A phenylalanine set in a loop, offering the flat, nonpolar face of its ring, is the most distinctive residue of this site on the flagellar assembly factor FliW from Lachnospiraceae. The binder is a three-helix miniprotein of 65 residues. All structures and changes in binding described here come from prediction, not measurement.

Target sequence: MKINAKYFGSLSYDPEDLIYLPDGLFGFESYKNFLPLPFHETTDSLLSFQSTDDETLSFILMNPFRFFPDYSPVLSEKDKKDLNLTCEDDISYYVICVLNESLTDSTVNLKAPLAVNVRNRTGKQIILDEPAYSFKHAIPANGRE

Starting binder: NPLTPEEEDERFFEENRERFDRLEERYGELAAILIEFFRRRIAQAGPAERAVLRRQLSAIADLLQ

That phenylalanine is the target's Phe39. Each step alters the template, meaning the best binder so far. At the outset this is the starting design, which the model cannot place reliably on FliW.

The first step changes arginine 26 to tryptophan, in helix 1, and predicted affinity decreases. A flexible cation gives way to a bulky ring, but neither version has a dependable placement, so contacts cannot explain the loss. The template stays.

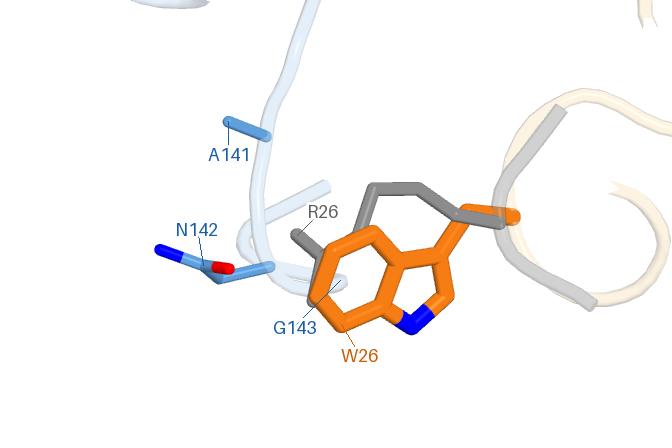
Arginine 26 to tryptophan near target Ala141, Asn142 and Gly143, with the old side chain gray, the new one orange and target residues blue. Throughout, dashed lines are the polar contacts of just the one model drawn; the text follows the consensus of the predictions, so the two can differ.

Changing leucine 30 to isoleucine in helix 2, together with leucine 63 to isoleucine in helix 3, leaves predicted affinity about level. Both substitutions keep size and hydrophobicity while moving a branch toward the backbone. The binding mode remains unresolved, and neither is kept.

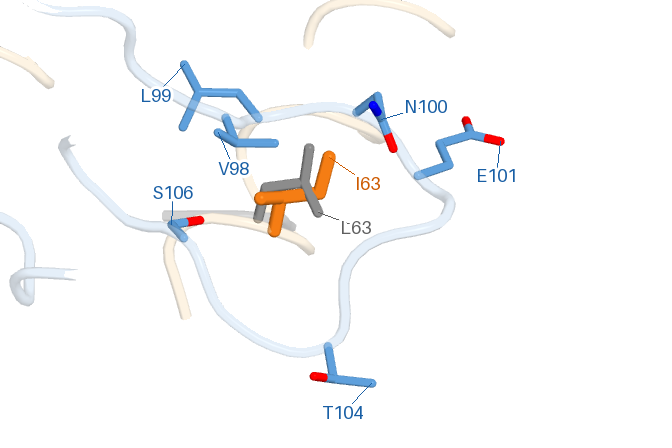
Leucine 63 to isoleucine, with target Val98, Leu99, Asn100, Glu101, Thr104 and Ser106.

Arginine 55 to glutamate, in helix 3, is predicted to stabilize the complex. The binder now has a defined placement, although Glu55 has no lasting contact with FliW. The charge reversal may act indirectly, through the binder's own fold or overall electrostatics. This variant becomes the template.

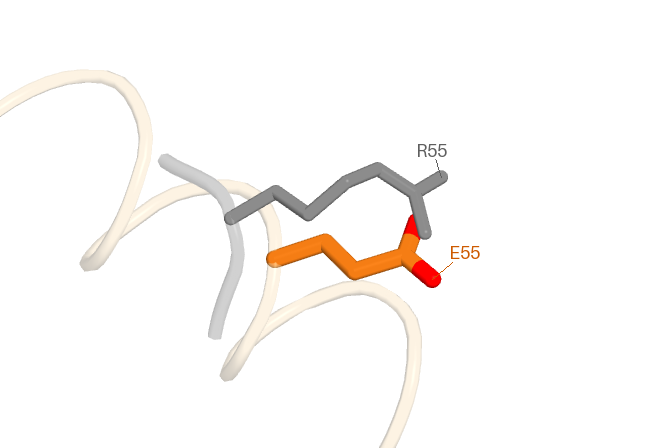
Arginine 55 to glutamate, with no target residue close enough to draw.

With isoleucine 33 to histidine, in helix 2, predicted affinity decreases sharply. Ile33 rests against the target's Phe39, His40 and Leu46, whereas the variant has no reliable placement. A flat, polar imidazole probably fits this largely nonpolar patch poorly. Isoleucine stays.

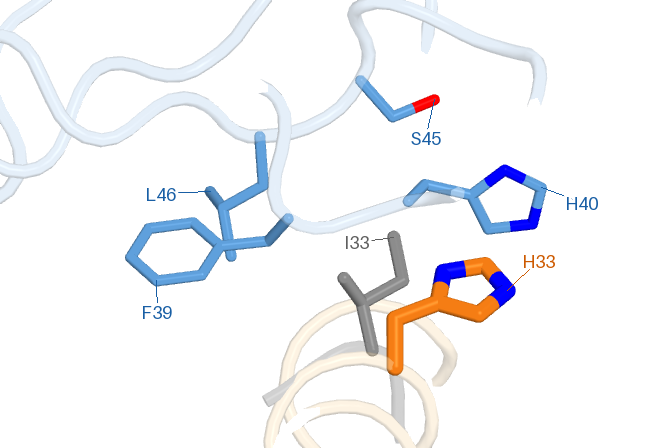
Isoleucine 33 to histidine, laid onto the earlier design's pose, with target Phe39, His40, Ser45 and Leu46.

Glutamate 25 to tyrosine, in helix 1, is predicted to destabilize the complex severely. Glu25 lies near the target's Glu145, so removing its charge should ease a repulsion, yet the binding mode becomes uncertain. The old contact does not explain this; the ring may simply be too bulky here. The substitution is dropped.

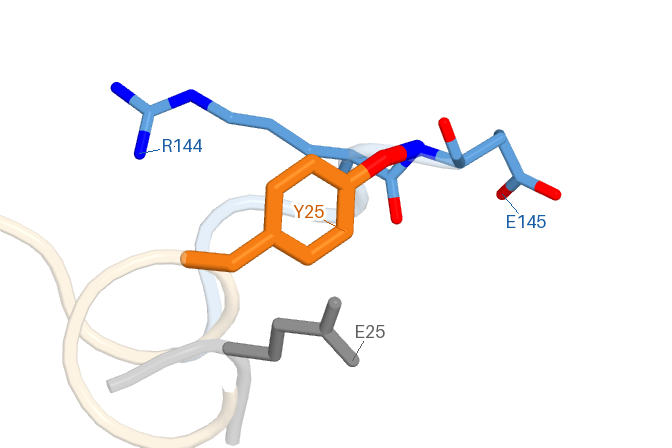
Glutamate 25 to tyrosine, with target Arg144 and Glu145.

The next step changes phenylalanine 37 to lysine, in helix 2, and predicted affinity decreases steeply. Phe37 nestles among the target's Tyr7, Phe8 and Phe39, while the lysine variant cannot be placed with confidence. Lysine lacks a broad face to lay against these rings, and its charge is likely costly to bury. The template is unchanged.

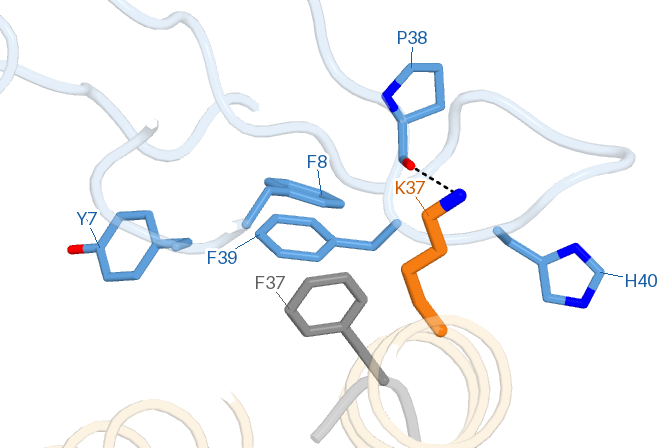
Phenylalanine 37 to lysine, with target Tyr7, Phe8, Pro38, Phe39 and His40.

Leucine 34 to glutamate, on the same helix, is predicted to destabilize the complex greatly. Leu34 covers the target's Phe39 and Leu46, and the defined arrangement is lost with it. A carboxylate here would presumably give up its water without gaining a polar partner. Leucine is retained.

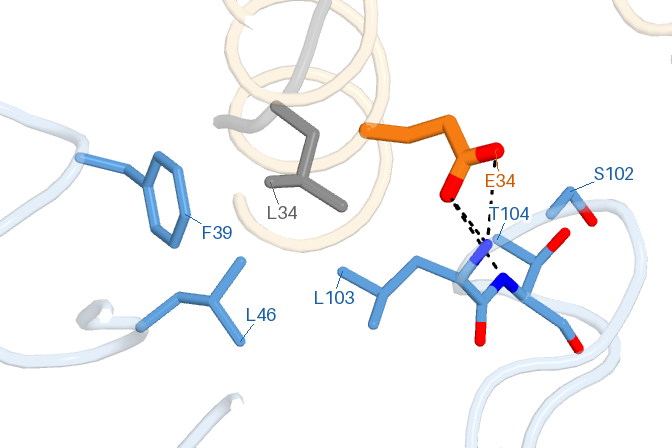
Leucine 34 to glutamate, with target Phe39, Leu46, Ser102, Leu103 and Thr104.

For arginine 26 to methionine, predicted affinity decreases by a wide margin. In this template, Arg26 forms a salt bridge with the target's Asp105; with methionine, the model finds no dependable binding mode. Methionine is long and flexible but, like tryptophan, uncharged, which suggests that the positive charge matters. Arginine remains.

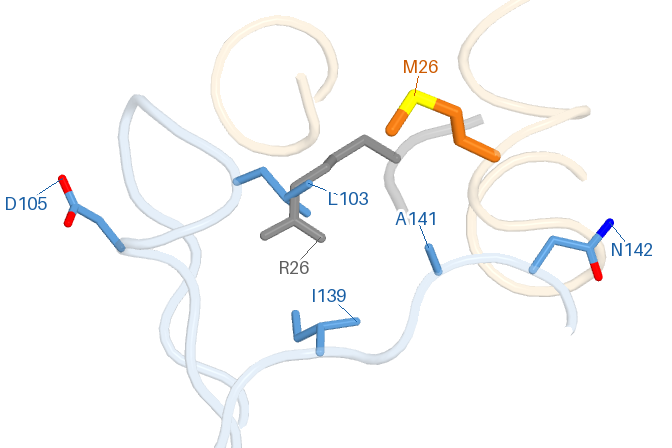
Arginine 26 to methionine, with target Leu103, Asp105, Ile139, Ala141 and Asn142.

Leucine 30 to aspartate is predicted to destabilize the complex strongly. Leu30 sits against the target's Leu46 and Ile139, and the variant has no settled placement. Short, charged aspartate probably cannot fill a space bounded by hydrocarbon. It is discarded.

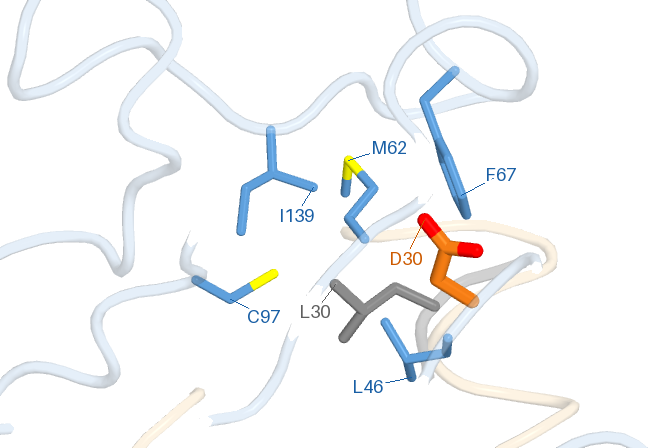
Leucine 30 to aspartate, laid onto the earlier design's pose, with target Leu46, Met62, Phe67, Cys97 and Ile139.

One step combines glutamate 24 to lysine with glutamate 25 to alanine, both in helix 1, and predicted affinity increases. Glu24 only grazed the target's Asn142, and Glu25 faced the like charge of Glu145; both new residues lightly brush the target's Ala141. Alanine may relieve the repulsion without tyrosine's bulk, and lysine further reduces the local negative charge, but their contributions cannot be separated. Both enter the template.

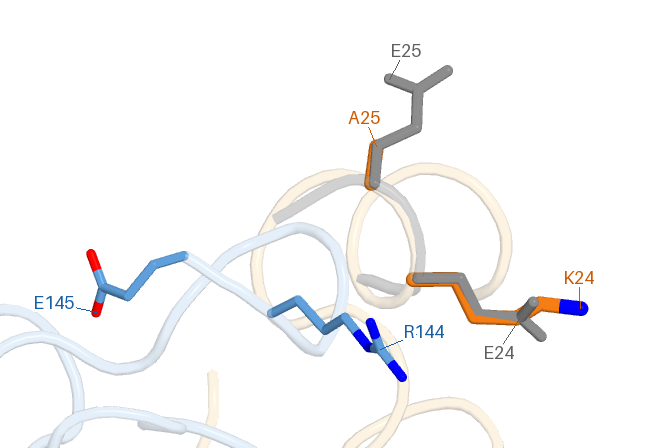
Glutamate 24 to lysine and glutamate 25 to alanine, with target Arg144 and Glu145.

Leucine 30 to aspartate is tried on this template, and predicted affinity decreases sharply. As before, the leucine's contacts with the target's Leu46 and Ile139 give way to an unresolved complex. The changes in helix 1 evidently do not offset a charge in this nonpolar spot, and Leu30 stays.

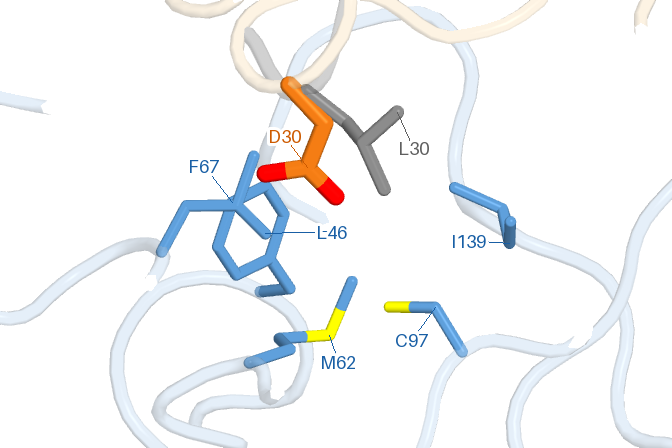
Leucine 30 to aspartate, laid onto the earlier design's pose, with target Leu46, Met62, Phe67, Cys97 and Ile139.

Isoleucine 33 to histidine, also repeated, is predicted to destabilize the complex severely. The isoleucine still meets the target's Phe39, His40 and Leu46, and histidine again leaves the placement uncertain. Agreement across two templates supports a need for a nonpolar side chain, and isoleucine is kept.

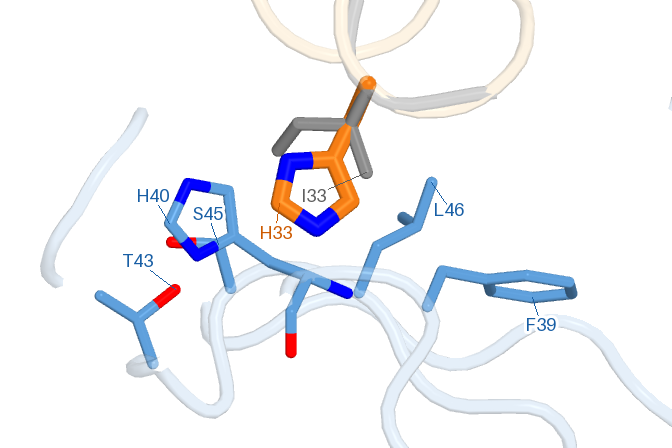
Isoleucine 33 to histidine, laid onto the earlier design's pose, with target Phe39, His40, Thr43, Ser45 and Leu46.

When helix 3 receives aspartate 62 to serine, predicted affinity decreases greatly. Asp62 has no persistent partner on FliW, yet the variant loses its defined binding mode. Interface contacts offer no explanation, though an effect on the binder's own structure is possible. The template stands.

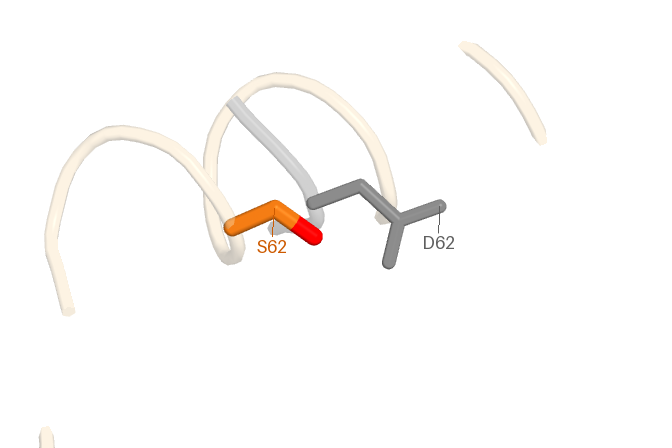
Aspartate 62 to serine, with no target residue close enough to draw.

Leucine 23 to alanine, in helix 1, is predicted to stabilize the complex. Neither side chain makes steady contact with FliW, but the binder's Leu30 gains a contact with the target's Cys97. The smaller residue may let the helices settle so that Leu30 reaches further into its nonpolar patch. Ala23 is carried forward.

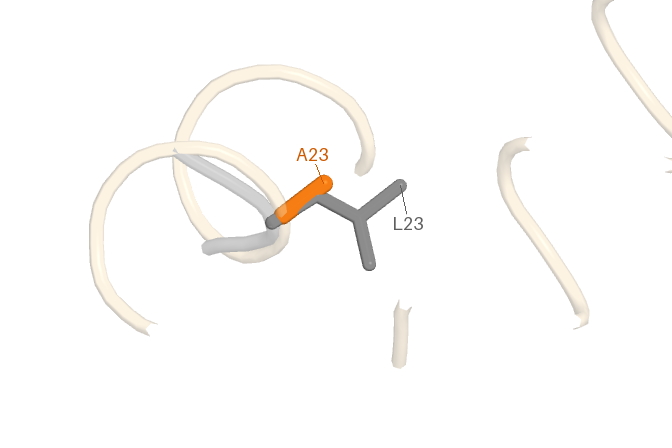
Leucine 23 to alanine, with no target residue close enough to draw.

Isoleucine 33 to aspartate, paired with leucine 63 to isoleucine, is predicted to destabilize the complex strongly. In the template, Ile33 lies against the target's Phe39, His40 and Leu46, while Leu63 meets its Leu99, Asn100 and Glu101 and makes a backbone hydrogen bond with Ser106. The variant cannot be placed reliably. Burying a charge at position 33 is a plausible cause, but the altered branching at 63 may contribute. Neither substitution is kept.

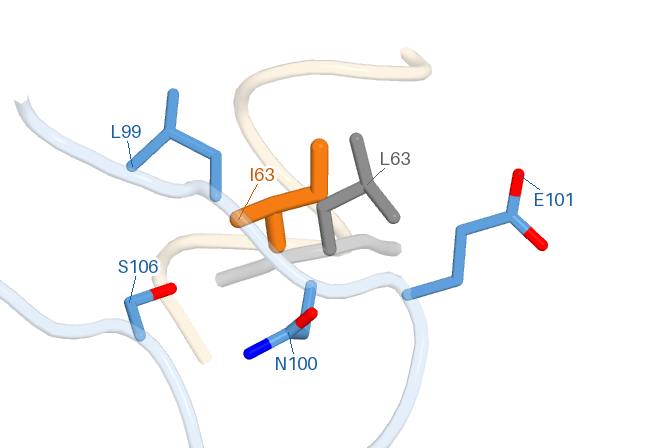
Leucine 63 to isoleucine, with target Leu99, Asn100, Glu101 and Ser106.

With arginine 26 to histidine and, in helix 3, isoleucine 60 to phenylalanine, predicted affinity decreases steeply. His26 only skims the target's Asp105, Ile139 and Ala141, where arginine made a salt bridge to Asp105. Phe60 keeps the contact with the target's Tyr7 and adds its Ile60 and Leu99. Elsewhere, the binder's Glu29 gains a salt bridge to the target's Arg66, while Leu30 loses Cys97. Losing the charge at 26 fits the earlier results there, although the larger residue at 60 could also disturb the fit. The template is retained.

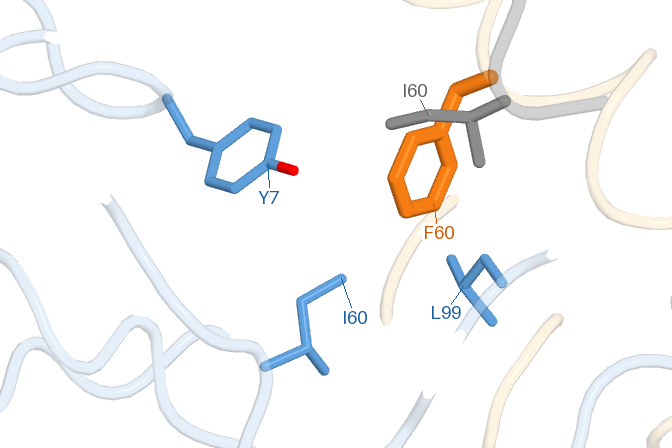
Isoleucine 60 to phenylalanine, with target Tyr7, Ile60 and Leu99.

Tyrosine 27 to alanine in helix 1, combined with phenylalanine 37 to glutamate, is predicted to destabilize the complex greatly. Tyr27 hydrogen-bonds to the backbone of the target's Ser106 and lies against Ser106 and Ile139, while Phe37 occupies the target's aromatic cluster. Without these rings, the binding mode is undefined. Either loss could be responsible, and both residues stay.

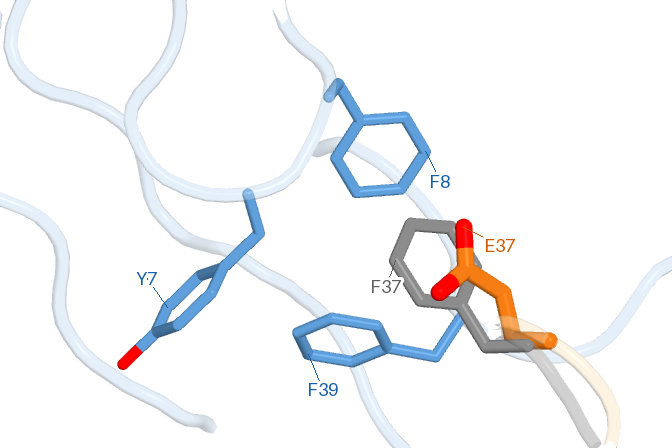
Phenylalanine 37 to glutamate, laid onto the earlier design's pose, with target Tyr7, Phe8 and Phe39.

The best design overall carries Ala23, Lys24, Ala25 and Glu55. Its predicted affinity is far above that of the start, and its interface is modelled with confidence.

Final binder: NPLTPEEEDERFFEENRERFDRAKARYGELAAILIEFFRRRIAQAGPAERAVLREQLSAIADLLQ

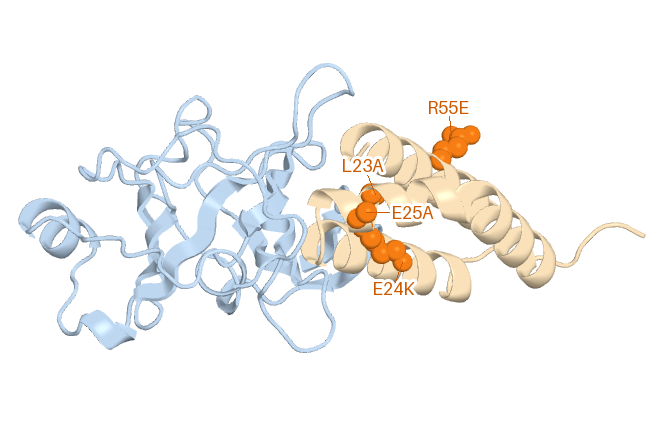
The whole final complex, with the target pale blue, the binder pale orange and the side chains that differ from the start as orange spheres.

The predictions favor a binder that presents a nonpolar face on helix 2: aliphatic side chains at 30, 33 and 34 around the target's Leu46 and Phe39, and an aromatic ring at 37 among its Tyr7, Phe8 and Phe39. On helix 1, they favor arginine at 26 for the target's Asp105, and the model pairs Tyr27 with its Ser106. Contacts not tested individually complete the interface. The binder's Arg40 forms a salt bridge with the target's Glu41, while Gly28, Arg41 and Gln56 hydrogen-bond to the target's backbone. Binder Ile60, Leu63 and Leu64 cover the target's Tyr7 and Leu99.

At the margins and beyond, the predictions favor alanine at 23, lysine at 24 together with alanine at 25, and acidic residues at 55 and 62. They weigh against polar or charged groups on the nonpolar face, a bulky ring at 25, and any loss of the positive charge at 26.